The target was a bacterial phosphopantetheine-binding protein: MREDIIDDILKHIKSVVIPGSNVKPNDMLFESGVLDSFSMVELISFLENKYSIRLTEEDLIKENLETILKIAHLVEKKKK

The starting binder was an antibody Fv: VH: QVQLQESGAEVMKPGASVKISCKATGYTFTNDYMEWMKQRPGGGLEYIGEIDLKKGDTYYNEKFKGKATFTADTSSNTAYMQLSSLTSEDSAVYYCARDDEYGDYWGQGTTLTVSS VL: DIELTQSPATLSVTPGDSVSLSCRASQSVKRNLHWYQQKSHEPPRLLIKYAKTRLSGIPSRFSGSGSGTDFTLSINSVETEDFGMYFCGQNLQQPRTFGGGTKLEIK

The two are predicted to dock like this:
Amino acid sequence: MREDIIDDILKHIKSVVIPGSNVKPNDMLFESGVLDSFSMVELISFLENKYSIRLTEEDLIKENLETILKIAHLVEKKKK
Amino acid sequence: QVQLQESGAEVMKPGASVKISCKATGYTFTNDYMEWMKQRPGGGLEYIGEIDLKKGDTYYNEKFKGKATFTADTSSNTAYMQLSSLTSEDSAVYYCARDDEYGDYWGQGTTLTVSS
Amino acid sequence: DIELTQSPATLSVTPGDSVSLSCRASQSVKRNLHWYQQKSHEPPRLLIKYAKTRLSGIPSRFSGSGSGTDFTLSINSVETEDFGMYFCGQNLQQPRTFGGGTKLEIK
């Protein structure tokens, strides 16, 4: 479950955001510049559609979004 | 405490093969990648590639395809790099390395000398 | 491959001087640019991650700046233990690449 979500996020980044990226699940996405506000919104929309979830303003804080691992955890939690 | 211990220095003849080991201790990983770097005399660093210690997936820098082969033994938490068809251009210090959210970790380096 | 060009190749300074080391990328690496120090007979040590984030235990006299293609490592008031090689490296895209290094040596 979480591993599948991690793989989906990795694929999205490597194909859509930064083709050929060397991003790893624990990399700091904003601090590194891998994601910005625009590409994060696109990623969130992708995940909401794929997993049939809705992420709220309380969900979308830096602590939940700064790594792929944390995003996957958030998505997994919201699927319940 | 994370530690990466590499195998000892090697002196090899041209055309031979060598296998360098890198044993990891003292950590719980959130990812399982091990990277390999080459540093020739004069100080330049080159990325050779990486291996996922758990899944076995590999990536090789194009410059080293056919030269380097990565394997891993998950039971001993050890990564290996084999260098084939050695030439004097392969004489260098070879490092295994990895990083996480807390920093990076490098082996002590394995000096390879290829001489006739 | 993303090429990283470091300048100058050598900096000769007296302890107490302040210096800046340059790293230029052939294309944007965003902020995925890292600085390493290497002393004789030792592996590299990560000083600065993501252009400007200093690792725990790294003295505050080290600072990094830049984004995109132009990056700087600054050392305020160089100390004797700071002499050695400094490398920049990018990890945004495979293959990972490194600059040729700047040697910081005593004048």

Binder residues are marked VH or VL and numbered sequentially along each chain, and residues without a chain label belong to the target. All the structures and outcomes here were predicted by computer, and binding was never measured.

The site centred on a target loop running from I18 to M28 and the helical turn at F30, E31 and S32, with other helices alongside. In the starting model, VH Y33 lay against K24, which formed a salt bridge with VH E50. The third loop of VL met I18, G20 and N22, while its first and second loops gathered around M28 and the stretch from F30 to G33.

## Step 1: VH 33, VL 30 and 92

VH Y33F with VL K30F/L92V was predicted to be harmful. VH F33 still rested on K24, and VL F30 reached I18 as well as G33. The shorter VL V92 kept its backbone hydrogen bond with N22 but no longer touched I18. The new aromatic contact may have failed to make up for the lost leucine packing, although the missing hydroxyl at VH 33 could also have mattered.

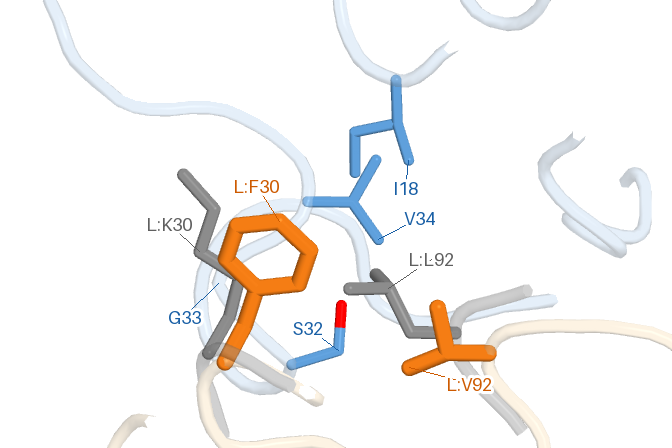
VL L92V and K30F are shown near I18 and G33, with old side chains in gray, new ones in orange and target residues in blue. These views use one predicted model apiece and draw its polar contacts as dashes; some don't hold up in repeat predictions, and the text doesn't count them.

## Step 2: VH 30, VL 30 and 53

The next combination, VH T30M with VL K30Q/T53N, came out as harmful in the prediction. VH M30 gave up the threonine's faint contact with N26 and L69, while VL Q30 stayed against G33. VL N53 preserved the hydrogen bond to E31 but lost the packing there, and VL N32 stopped packing on S32. A looser fit around the helical turn was a plausible cause.

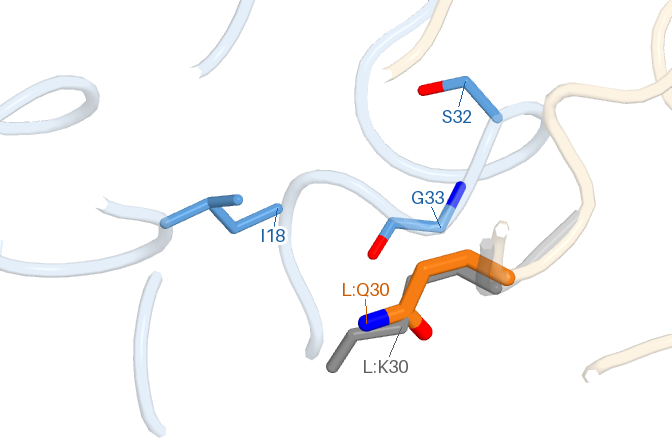
VL K30Q is shown with target residues I18, S32 and G33.

## Step 3: VH 33, VL 31 and 92

VH Y33H with VL R31N/L92D was predicted to be very harmful. The complex could not be modelled reliably, so only the old contacts offered clues. VL R31 had hydrogen-bonded to the backbone of F30 and E31, which a short asparagine might struggle to reach. VL L92D put a charge where leucine had met the hydrophobic I18, and VH Y33H shrank the ring beside K24.

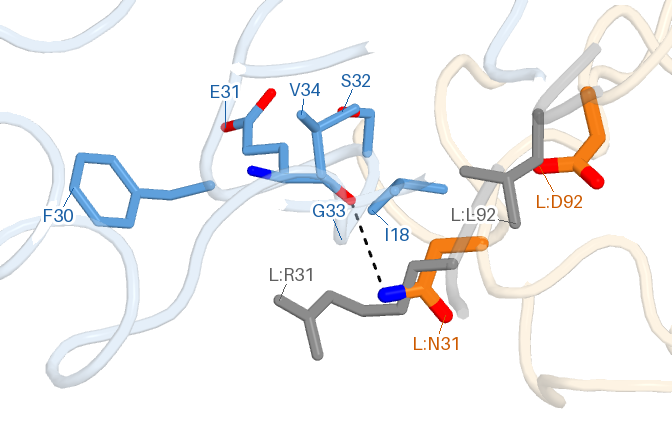
VL R31N and L92D are shown with I18 and the target stretch from F30 to V34.

## Step 4: VH 50, VL 50 and 53

Combining VH E50L with VL Y50K/T53S was strongly harmful in the model, which gave no dependable placement of the binder. Leucine could not replace the salt bridge from VH E50 to K24. VL Y50 had spread its ring over M28, E31 and S32 and hydrogen-bonded to the M28 backbone, a role probably ill suited to a flexible lysine. Serine also lacked the methyl group of VL T53, which had packed on E31.

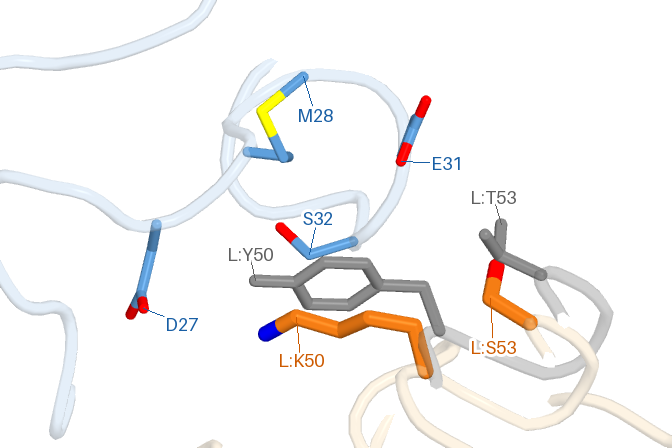
VL Y50K and T53S are shown beside D27, M28, E31 and S32.

## Step 5: VH 33, VL 29 and 50

For VH Y33R with VL V29A/Y50W, the predicted effect was very harmful. VH R33 still packed on K24 but brought a positive charge close to K14. VL W50 extended its packing to D27 yet lost the hydrogen bond to the M28 backbone. VL A29 and VL N32 lost side-chain contact with S32, and VL T53 lost its bond to E31.

There were gains too: VH E35 formed a salt bridge with K24, and VL Q93 bonded to the P19 backbone. Charge repulsion and the disturbed contacts around the turn may have outweighed them.

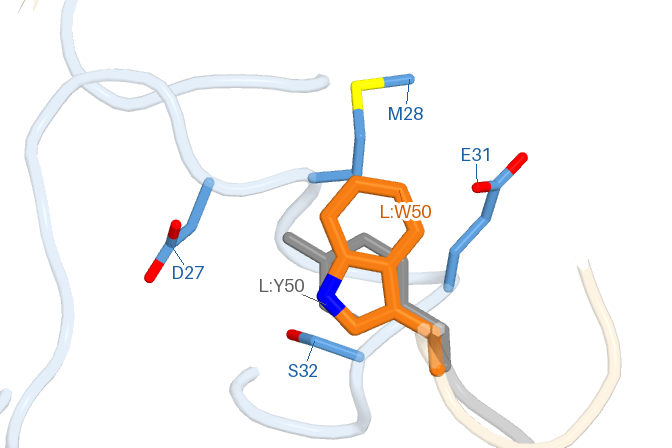
VL Y50W is shown with D27, M28, E31 and S32.

## Step 6: VL 50, 91 and 92

VL Y50R/N91Y/L92H was predicted to be severely harmful, and the binder's position became uncertain. The substitutions removed the tyrosine ring from M28, replaced an asparagine bonded to N22 with a bulky ring, and put a more polar side chain where leucine had met I18. Any of these could have spoiled the fit.

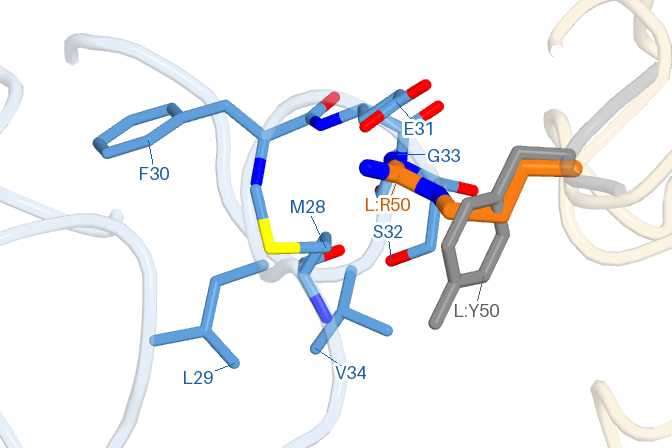
VL Y50R, laid onto the earlier design's pose, is shown with the target stretch from M28 to V34.

## Step 7: VH 50, VL 30 and 31

VH E50K with VL K30R/R31E was also very harmful by prediction. With no trustworthy complex to inspect, the two charge reversals were the natural suspects. In the earlier pose, VH K50 would have faced the positive K24. VL E31 would have approached the target's own E31, with a carboxylate unable to donate hydrogen bonds to the backbone as arginine had.

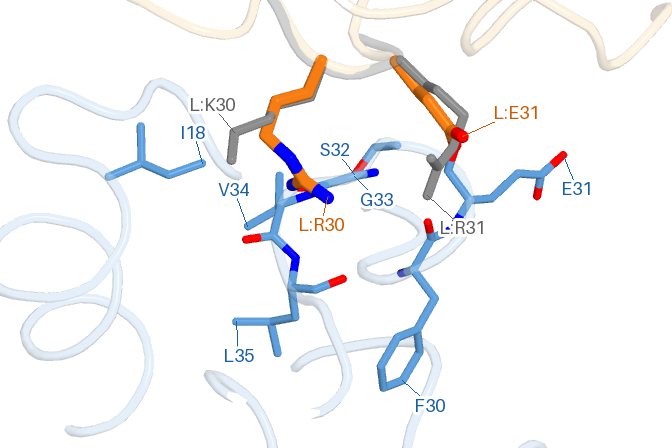
VL K30R and R31E, laid onto the earlier design's pose, are shown with I18 and target residues F30 to L35.

## Step 8: VH 31, VL 91 and 93

VH N31Y with VL N91D/Q93F was predicted to be very helpful and became the working design. VH N31 had only grazed N26, whereas the tyrosine lay across K24, P25 and N26. VL Q93 had packed on I18 alone, and the phenylalanine covered G20 and S21 too. Glycine leaves the backbone exposed, which can suit a flat ring.

VL D91 lost the asparagine's hydrogen bond to N22. Nearby, VL K30 reached I18, and VL N32 exchanged its earlier S32 contacts for a side-chain bond to that residue's backbone. The added aromatic packing seemed the likeliest source of the gain, though no substitution was tested alone.

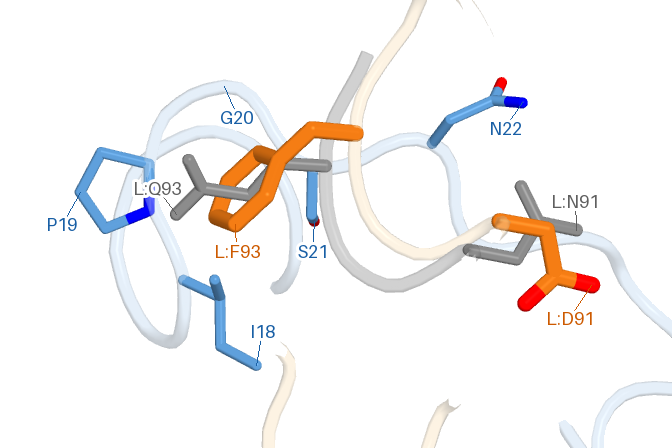
VL Q93F and N91D are shown along the target loop from I18 to N22.

## Step 9: VH 31, VL 30 and 92

Applied to this new working design, VH Y31P with VL K30D/L92Y was predicted to be highly harmful. No convincing bound arrangement emerged. Proline removed the ring that had covered K24, P25 and N26, and aspartate offered little of the hydrocarbon length that VL K30 had laid against I18 and G33. Tyrosine may also have crowded VL 92, where the backbone had bonded with N22.

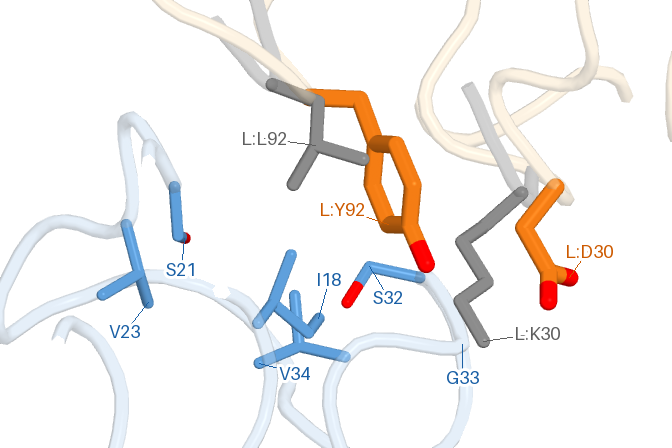
VL L92Y and K30D are shown near I18, S21, G33 and V34.

## Step 10: VH 29 and 101, VL 94

The model found VH F29Y/E101P with VL Q94L helpful, and all three were carried forward. VH P101 packed on N26, which the glutamate had only brushed, and VH Y29 came into faint contact with the same residue. VL L94 kept the packing on N22 without the glutamine's hydrogen bond, while the backbone of VL D91 gained a bond to N22.

VH Y31 now lay on E3, I6, P25 and L69, with a hydrogen bond to E3, although VL T53 lost its packing on E31. The benefit may have come partly from this reseating of the tyrosine against the helices.

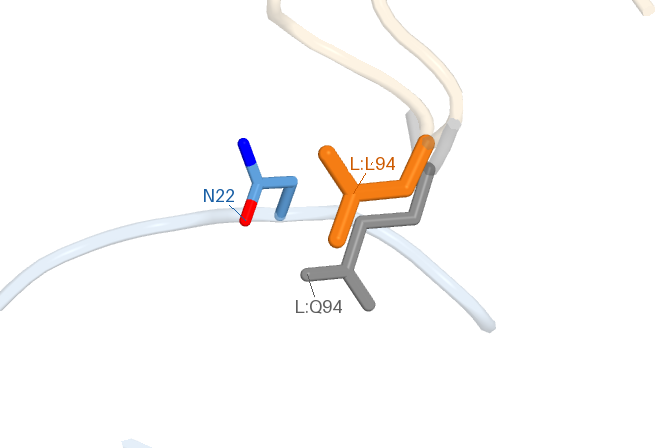
VL Q94L is shown beside the target's N22.

## Step 11: VH 30 and 32, VL 53

VH T30K/D32I with VL T53N was predicted to be harmless, and the working design stayed as it was. VH K30 made a new salt bridge with E3, VH I32 lost a marginal contact with N26, and VL N53 retained the bond to E31. The salt bridge brought no net gain, perhaps because exposed charges are already well served by water.

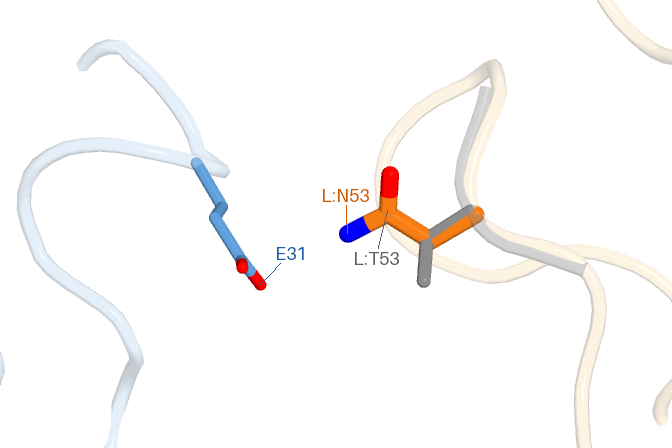
VL T53N is shown next to the target's E31.

## Step 12: VH 31 and 33, VL 94

The prediction for VH Y31F/Y33W with VL L94F was harmful. VH F31 kept I6, P25 and L69 but, lacking the hydroxyl, lost both the hydrogen bond and the packing with E3. VH W33 and VL F94 reached no further than their predecessors, staying on K24 and N22. VL T53 regained its packing on E31, while VL D91 lost its backbone bond to N22. The two lost hydrogen bonds offered a possible explanation.

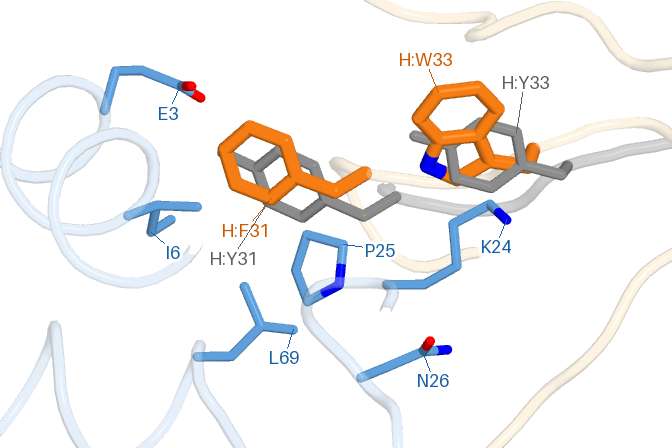
VH Y31F and Y33W are shown with E3, I6, K24, P25, N26 and L69.

## Step 13: VH 29, VL 92 and 93

VH Y29F with VL L92M/F93H was predicted to be very harmful. VH F29 gave up only a slight touch on N26, and VL M92 preserved the leucine's contacts with I18 and N22. The main change was at VL H93, which bonded to the G20 backbone but no longer packed on I18, G20 and S21. This suggested that a hydrogen bond was a poor exchange for broad nonpolar cover here.

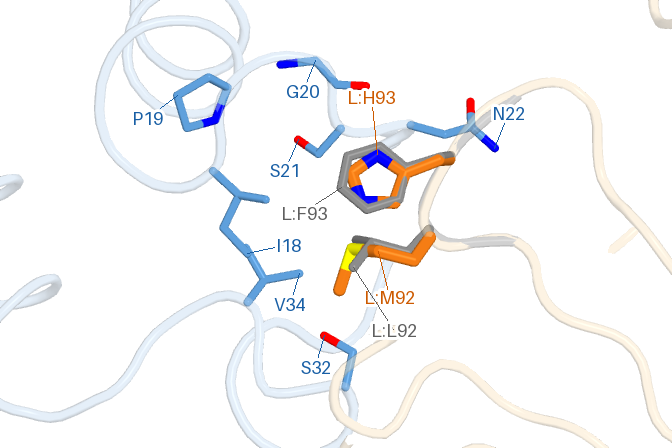
VL F93H and L92M are shown with the target loop from I18 to N22.

## Step 14: VH 31, VL 30 and 93

VH Y31N with VL K30R/F93S proved strongly harmful in the model. VH N31 packed on K24 and N26 and bonded to the N26 backbone, but left the patch formed by E3, I6, P25 and L69. VL S93 merely skimmed G20 and N22, and VL T53 lost its bond to E31. VL R30 kept the lysine's packing and added a bond to the G33 backbone, apparently too little to offset losing both rings.

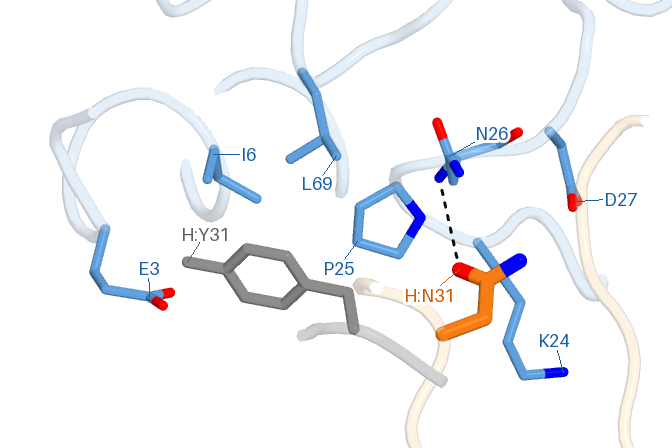
VH Y31N is shown with E3, I6, L69 and target residues K24 to D27.

## Step 15: VH 31 and 33, VL 93

VH Y31I/Y33Q with VL F93Q was predicted to be very harmful. VH I31 made no lasting contact with the target, suggesting that hydrophobicity without the tyrosine's reach and shape was insufficient. VH Q33 still packed on K24, but VL Q93 only grazed G20 and N22, and the bond from VL T53 to E31 was lost. Again, a large decline accompanied the loss of the rings at VH 31 and VL 93.

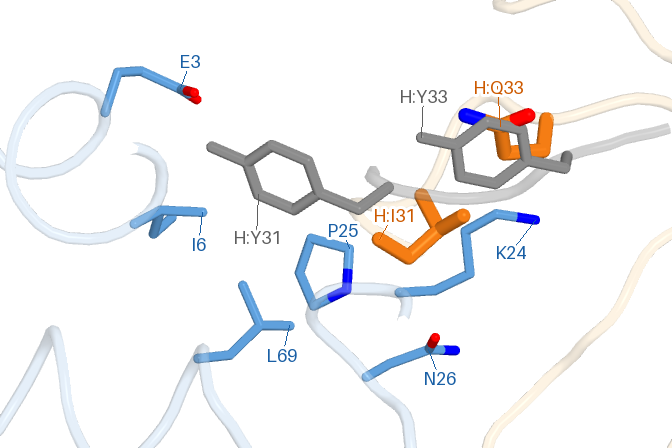
VH Y31I and Y33Q are shown with E3, I6, K24, P25, N26 and L69.

The best design overall came from step 10 and carried VH F29Y/N31Y/E101P and VL N91D/Q93F/Q94L. It was predicted to be far better than the start, with a confidently modelled interface.

Its sequence was: VH: QVQLQESGAEVMKPGASVKISCKATGYTYTYDYMEWMKQRPGGGLEYIGEIDLKKGDTYYNEKFKGKATFTADTSSNTAYMQLSSLTSEDSAVYYCARDDPYGDYWGQGTTLTVSS VL: DIELTQSPATLSVTPGDSVSLSCRASQSVKRNLHWYQQKSHEPPRLLIKYAKTRLSGIPSRFSGSGSGTDFTLSINSVETEDFGMYFCGQDLFLPRTFGGGTKLEIK

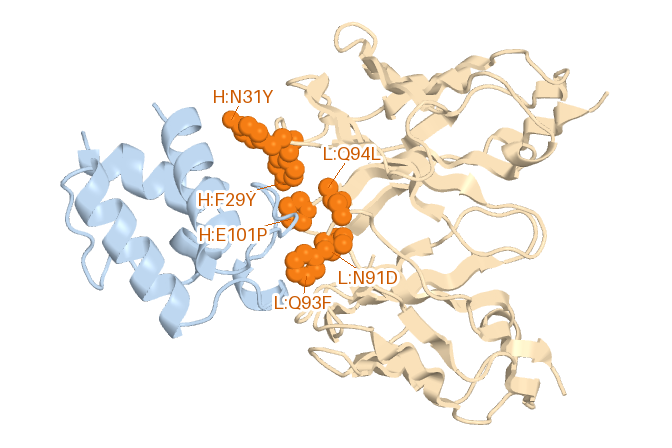
The final complex is shown with the target in pale blue, the binder in pale orange and the side chains that differ from the start as orange spheres.

Because the substitutions always came in groups, the lessons for single positions remained inferences. The predictions most clearly favored two aromatic residues: tyrosine at VH 31, covering I6, P25 and L69 while bonding to E3, and phenylalanine at VL 93, lying over I18, G20 and S21. Proline at VH 101 and leucine at VL 94 supplied nonpolar packing on N26 and N22 in the best design.

The predictions also favored keeping the original supports. These were VH Y33 and VH E50 at K24, the long VL K30 and nonpolar VL L92 beside I18, and VL R31 and VL Y50 bonding to the target backbone around the helical turn. VL 53 appeared to tolerate either threonine or asparagine as a partner for E31. In the final model, VH K54 also paired with E3, while VH D99 sat near the like-charged D27, a possible weakness that was never tested.

The changes to avoid, on this computed evidence, were charge reversals facing K24 or E31, a positive charge at VH 33 near K14, acidic residues beside I18, and small or polar replacements for the rings at VH 31 and VL 93.